A helical minibinder for an archaeal TOBE domain-containing protein

The site on this archaeal TOBE domain-containing protein posed a problem of mixed chemistry. Nonpolar side chains lay among charged residues and exposed backbone groups, so a binder had to cover the greasy surface without burying polar atoms unpartnered.

Target sequence: MSDRIAVIKSGRTLQIGTPTEIYERPKSGFVADFIGRSNLFEGSYANGVVEVDGLGRIIVEPERQVFDKRSVVVGVKPEKISIERTLKGLDNIFDGEVKETYYQGQVTTYRVLLENDSLITVVVLSIGMKDIFRYGEKVKVGWNKEDAKLII

Starting binder, 80 residues in three helices: DEEEELDELKAALEERAKKLFAEYTEDEEFLRDGFRKLLRAIIKLRNADSISDEEKAEMLEEIAEELENLEELFEEAESQ

The predicted pose of the binder on its target:
């Protein structure tokens, strides 16, 4: 049965939609989470691809409700990004240069400069005897399309 | 110290932005356009490498302006 759900806050309706619409694309909390913790890329969307100036194409999961949009923002959480000297088998792989490294025991945080001069954050669990990348090292960073989320 | 003050302002502006995005709906194109402008300003700051305190302050002012514009729209909607 088609029921509309209205969320009322401060005496105003904040969200109106069917349960299916809310379930499939929760908008408010999802976007807020990405603003706080995510790497963000602005670009042009078409058919599961976002074209980002100076960087190239980011492959994302196709979104039926975001077809033929000209401008979108893609979010990728730092812990979903792989960083290696060589990298294969991911939907998205870019060249980068390490600008900052913060070793915090179980977690290593990198700030990596990409070819379009975007500085991104990568978070890696410091497991075992893995090498730590340092300032100036050339690396590959990458993530799969499932981790590249269209934000707005 | 000036750097610490800018970091506190950045955190405060980001928290205000998160609250607005938590209340965001797709009712009107003005709201979507405003949220896109705010997000673009945040991206500009977040992705910047090696910027001066003055440059950072200018970017935070842009974020603050976009936040104020959106907050006014929400306040007017609440007052009817």

All structures were generated computationally, and the effects on binding were predicted from those interfaces rather than measured. Every mutation was in the binder, and each design was built from and compared with the baseline, the best design up to that point.

Arg36Leu+Arg46Glu was predicted to be very harmful. From helix 2 of the binder, Arg36 had formed a salt bridge with target Glu42, and Arg46 had hydrogen-bonded to the backbone of target Ile35 and Ser38. Neither replacement offered that chemistry, but the model could not place the binder reliably, and neither could be blamed alone.

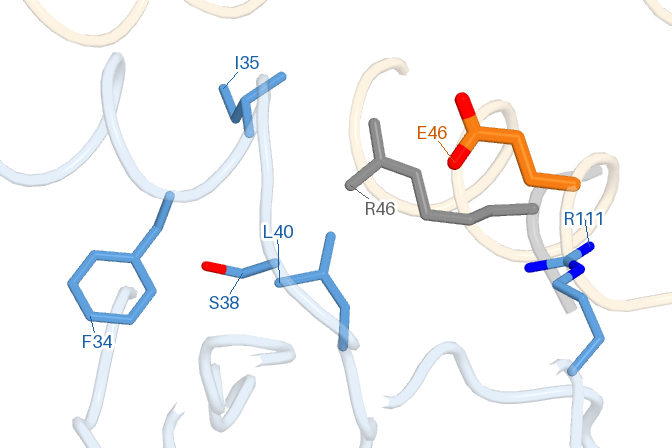
Arg46Glu overlaid on the baseline pose, with the old side chain gray, the new one orange and target residues, including Ile35, Ser38 and Arg111, blue. Throughout, dashed lines are the polar contacts of just the one model drawn; the description keeps to bonds found in a majority of the models.

Phe21Leu+Glu76Ile was predicted to bind far more weakly. Binder Phe21, in helix 1, had rested against target Val31 and Ile35, while Glu76 in helix 3 had no lasting partner. No dependable pose emerged, though the smaller leucine may have covered that nonpolar patch poorly.

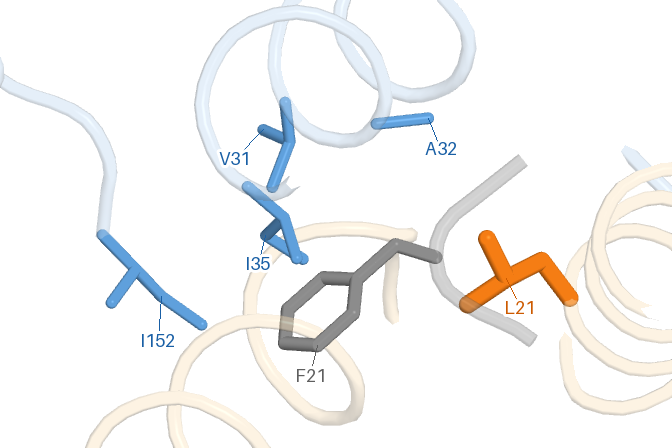
Phe21Leu overlaid on the baseline pose, near target Val31, Ala32 and Ile35.

For Arg46Glu+Ala77Phe, the predicted effect was strongly negative. The binder again lost the arginine that donated hydrogen bonds to the target backbone, and gained a large ring at a helix 3 position outside the interface. Its placement was too uncertain to show which mattered.

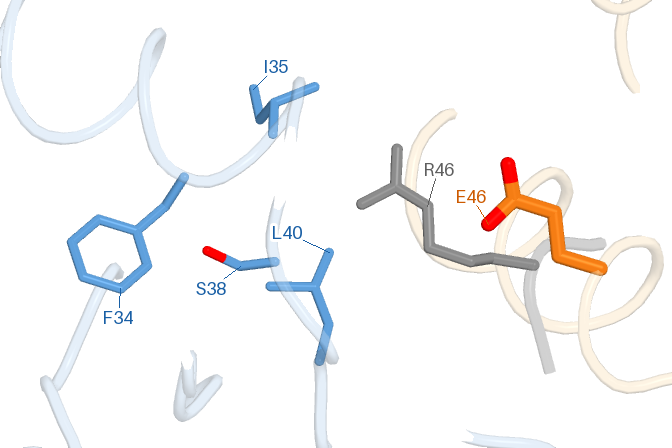
Arg46Glu on the baseline pose, beside target Phe34, Ile35 and Ser38.

Arg36Leu+Arg40Asn was predicted to be highly deleterious. Both helix 2 arginines had paired with target Glu42. Removing them together plausibly left that carboxylate without a countercharge, although there was no trustworthy pose to confirm it.

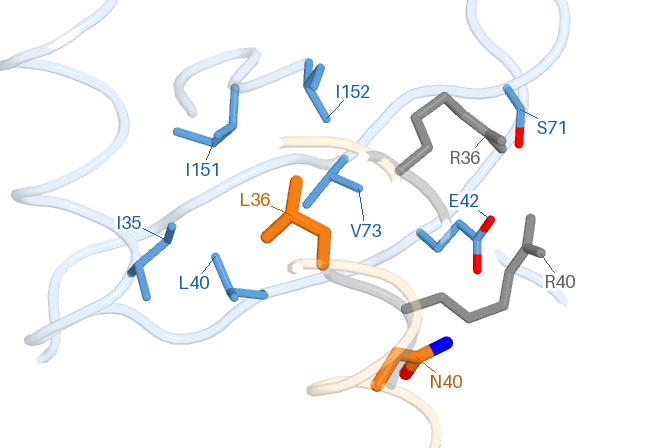
Arg36Leu+Arg40Asn on the baseline pose, with target Glu42, Val73 and Ile152.

The design carrying Phe21Ile+Glu76Met was predicted to bind much worse, and could not be placed with confidence. Like leucine, isoleucine kept binder position 21 hydrophobic but gave up the ring. This suggested that target Val31 and Ile35 suited a broad aromatic side chain, with the caveat that binder Glu76 changed both times.

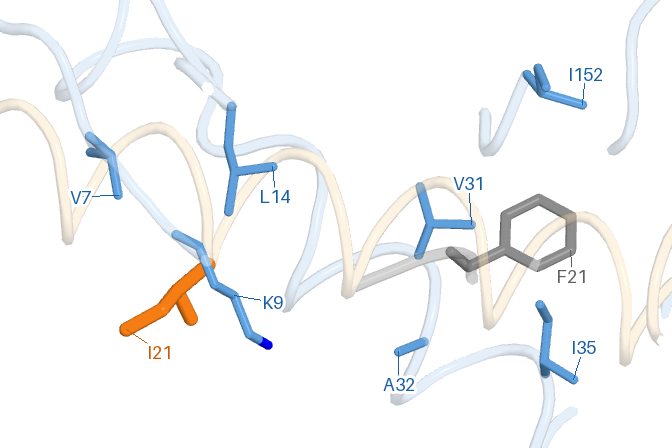
Phe21Ile superimposed on the baseline pose, near target Val31, Ile35 and Ile152.

Much weaker binding was predicted for Glu26Thr+Glu78Asn. Binder Glu26, in the loop after helix 1, had made a salt bridge with target Lys27, whereas binder Glu78 had no regular contact. Losing the ion pair was one possible cause, but the new interface was unresolved.

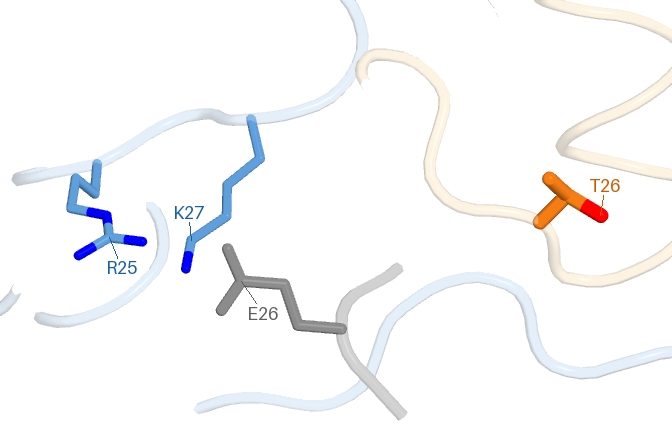
Glu26Thr on the baseline pose, beside target Arg25 and Lys27.

Arg36Asn+Ile43Tyr had a large negative predicted effect. It removed a salt bridge to target Glu42 and put a bulky phenol where binder Ile43 had fitted against target Leu40 and Val73. Crowding was conceivable, although no reliable pose showed it.

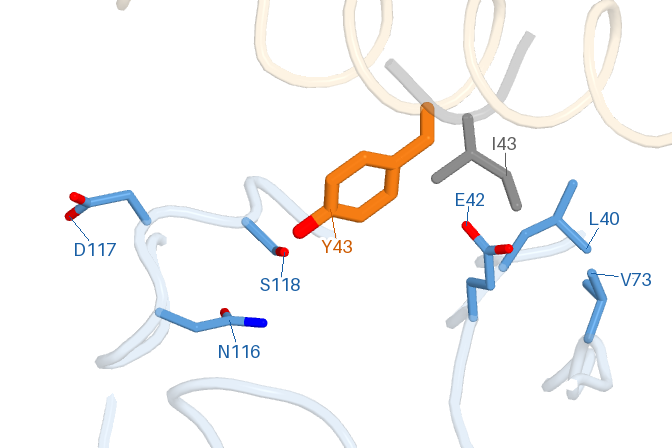
Ile43Tyr overlaid on the baseline pose, among target Leu40, Glu42 and Val73.

Phe35Val+Glu78Thr was predicted to be severely harmful. Binder Phe35, in helix 2, had lain against target Ile152, and valine may have been too short to do so. Binder Glu78 had no steady contact to lose, but with the pose uncertain its role could not be excluded.

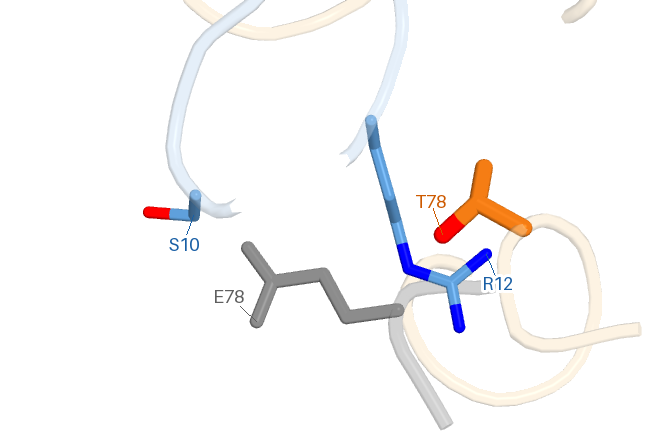
Glu78Thr on the baseline pose, with target Ser10 and Arg12.

With Glu23Lys+Arg46Glu, the design was predicted to bind far worse. Both mutations reversed a charge, one where helix 1 had touched target Lys9 and the other where helix 2 had bonded to the target backbone. Repulsion between the lysines may have contributed, but the model settled on no clear arrangement.

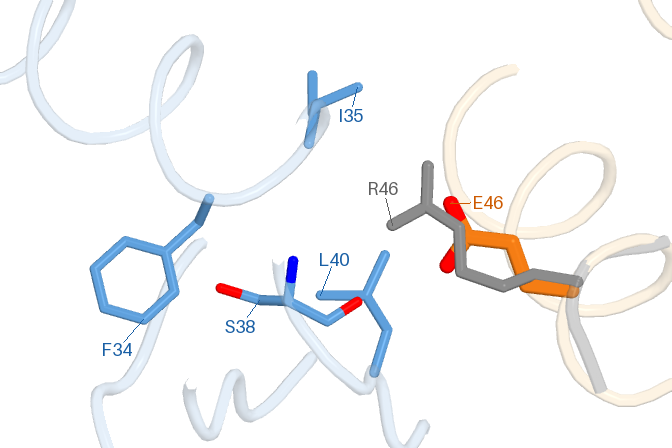
Arg46Glu superimposed on the baseline pose, near target Ile35, Ser38 and Leu40.

Lys18Arg+Arg36Leu was predicted to bind much more tightly and became the baseline. In helix 1, Arg18 lay against target Ala32, whereas the lysine had met target Ile35. Binder Leu36 gave up the salt bridge and only grazed target Glu42, Ser71, Val73 and Ile152. The pose shifted: binder Glu26 paired with target Arg64, binder Leu39 left target Ile35, and binder Asn47 bonded to the backbone of target Leu119 through its side chain instead of its main chain.

Leu36 had appeared in two poorly ranked designs, so its effect seemed to depend on the accompanying mutation. Here binder Arg40 remained available to target Glu42. The contacts did not explain the size of the gain or which mutation supplied it.

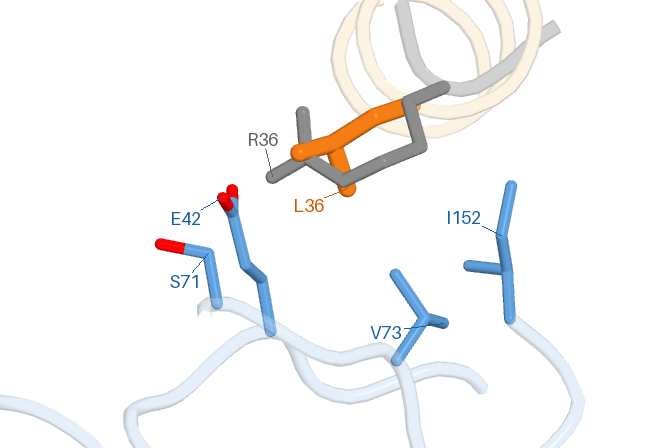
Arg36Leu with target Glu42, Ser71, Val73 and Ile152.

Added to this baseline, Asn47Gln+Asp49Tyr was predicted to be about neutral and was not kept. Binder Gln47, at the end of helix 2, hydrogen-bonded to target Ser118 and the backbone of target Leu40 and Leu119. In the following loop, Tyr49 leaned on target Lys99, Leu113 and Leu119, where aspartate had made only glancing contact. The added contacts brought no evident advantage.

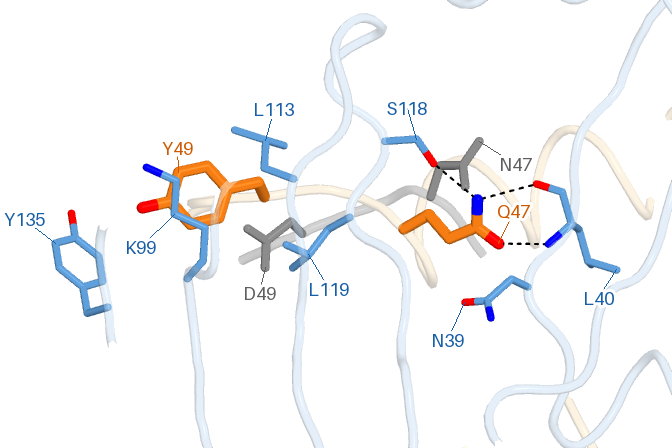
Asn47Gln+Asp49Tyr with target Leu40, Lys99, Ser118 and Leu119.

The predicted effect of Glu29Asp+Asn47Leu was sharply negative. Binder Glu29 had paired with target Arg70, and binder Asn47 had bonded to the backbone of target Leu119. A shorter acid may have fallen short, and leucine had no side-chain hydrogen bond to offer, but no credible pose distinguished these explanations.

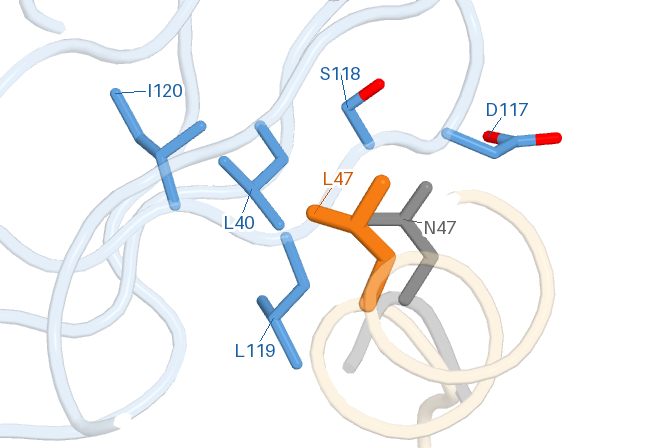
Asn47Leu on the baseline pose, near target Leu40, Ser118 and Leu119.

Glu26Pro+Asn47Gln was predicted to be harmless but no real help, so the baseline stood. In a shifted pose, binder Pro26 lost the salt bridge to target Arg64, while binder Gln47 again bonded to target Leu40, Ser118 and Leu119. An acid at position 26 thus appeared dispensable, at least in this setting.

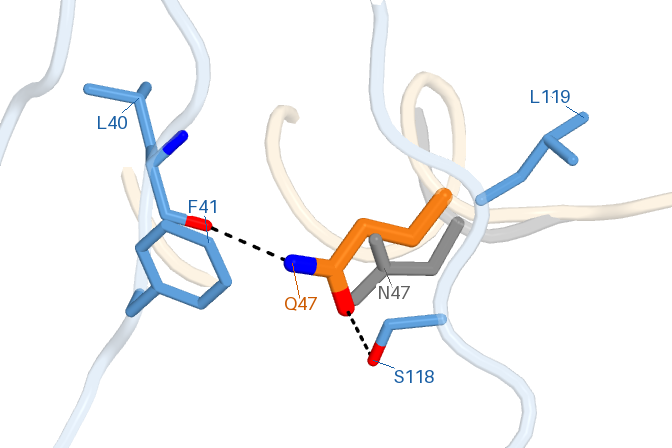
Asn47Gln near target Leu40, Ser118 and Leu119, with the old binder laid onto the new pose.

Leu39Lys+Ile43Met was predicted to be strongly deleterious. From helix 2, Leu39 had nestled against target Val73, Ile151 and Ile152, and Ile43 against target Leu40. The new pose was unreliable, but burying a charge in that hydrophobic cluster was a likely cost.

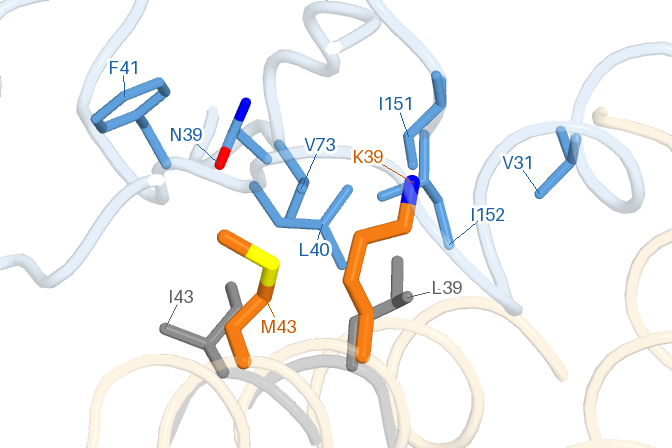
Leu39Lys+Ile43Met on the baseline pose, among target Leu40, Val73, Ile151 and Ile152.

Far weaker binding was predicted for Leu39Ile+Arg46Phe. Isoleucine moved the branch point at binder position 39, and phenylalanine could not reproduce the arginine's hydrogen bonds to target Ile35 and Ser38. Either shape may have fitted badly, and no convincing complex was obtained.

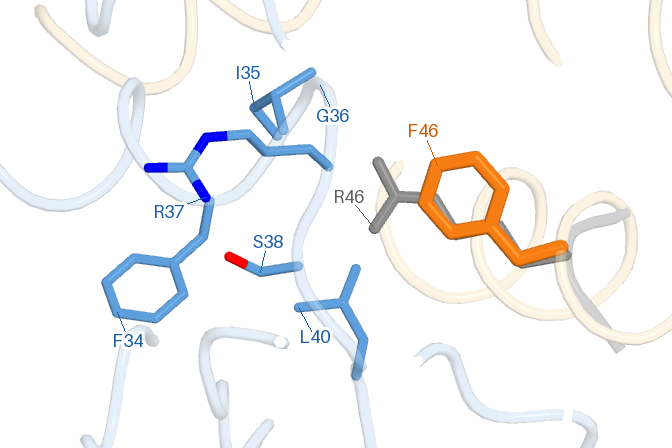
Arg46Phe overlaid on the baseline pose, beside target Ile35, Gly36 and Ser38.

Ala17Leu+Leu39Lys was predicted to bind much worse. Binder Ala17, in helix 1, had only brushed target Ile35. This second unplaceable design containing Lys39 strengthened the inference that the target's nonpolar cluster disfavored a charge, though the lysine was never tested alone.

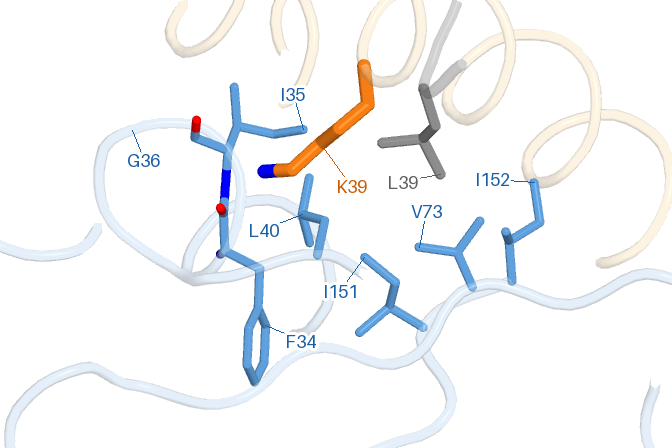
Leu39Lys on the baseline pose, with target Val73, Ile151 and Ile152.

Arg46Glu+Asp49Tyr was predicted to be beneficial, and both mutations were kept. Binder Glu46 lost the hydrogen bonds to target Ile35, Ser38 and Arg111 and scarcely reached the surface, while binder Tyr49 settled against target Lys99 and Leu119. As the pose moved, binder Arg18 gained a hydrogen bond to the backbone of target Ile35 and contacted target Arg37 despite their like charges.

Binder Arg18 may therefore have taken over part of the role of Arg46, which would fit the poor showing of Glu46 in all three designs that still had Lys18. Tyr49 had earlier been part of a neutral pair, so neither mutation could take sole credit.

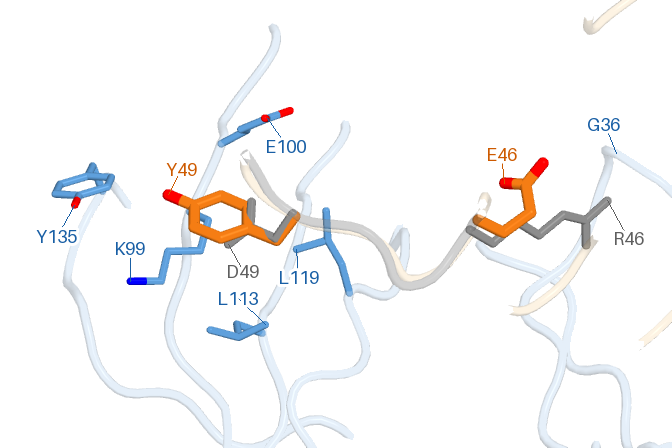
Arg46Glu+Asp49Tyr near target Gly36, Lys99 and Leu119, with the old binder laid onto the new pose.

The best design overall carried Lys18Arg+Arg36Leu+Arg46Glu+Asp49Tyr. It was predicted to bind far better than the start, and its interface was modelled with confidence.

Final sequence: DEEEELDELKAALEERARKLFAEYTEDEEFLRDGFLKLLRAIIKLENAYSISDEEKAEMLEEIAEELENLEELFEEAESQ

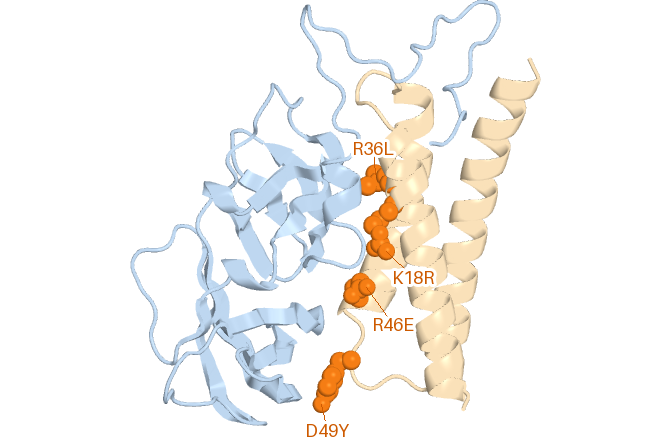
The final complex, with the target pale blue, the binder pale orange and the side chains that differ from the start as orange spheres.

The predictions favored a hydrophobic center on the binder: aromatic Phe21 against target Val31, Ala32 and Ile35; Tyr24, Phe35 and Leu36 around target Ile152; Leu39 against target Val73, Ile151 and Ile152; and Ile43 against target Leu40. Around it, binder Glu29 and Arg40 supplied opposite charges to target Arg70 and Glu42, and binder Arg32 bonded to the target backbone. Well-ranked designs also had an arginine, at binder position 18 or 46, reaching the backbone of target Ile35, and an amide at position 47 beside target Ser118. Tyrosine at binder position 49 was accommodated against target Lys99 and Leu119.

The predictions disfavored designs with smaller aliphatic residues at binder positions 21 or 35, lysine at 39, tyrosine at 43, leucine at 47, or no arginine facing target Glu42. Because all mutations came in pairs, these preferences remained inferences. On balance, the models favored preserving the nonpolar center and giving up a polar contact only where another residue could compensate.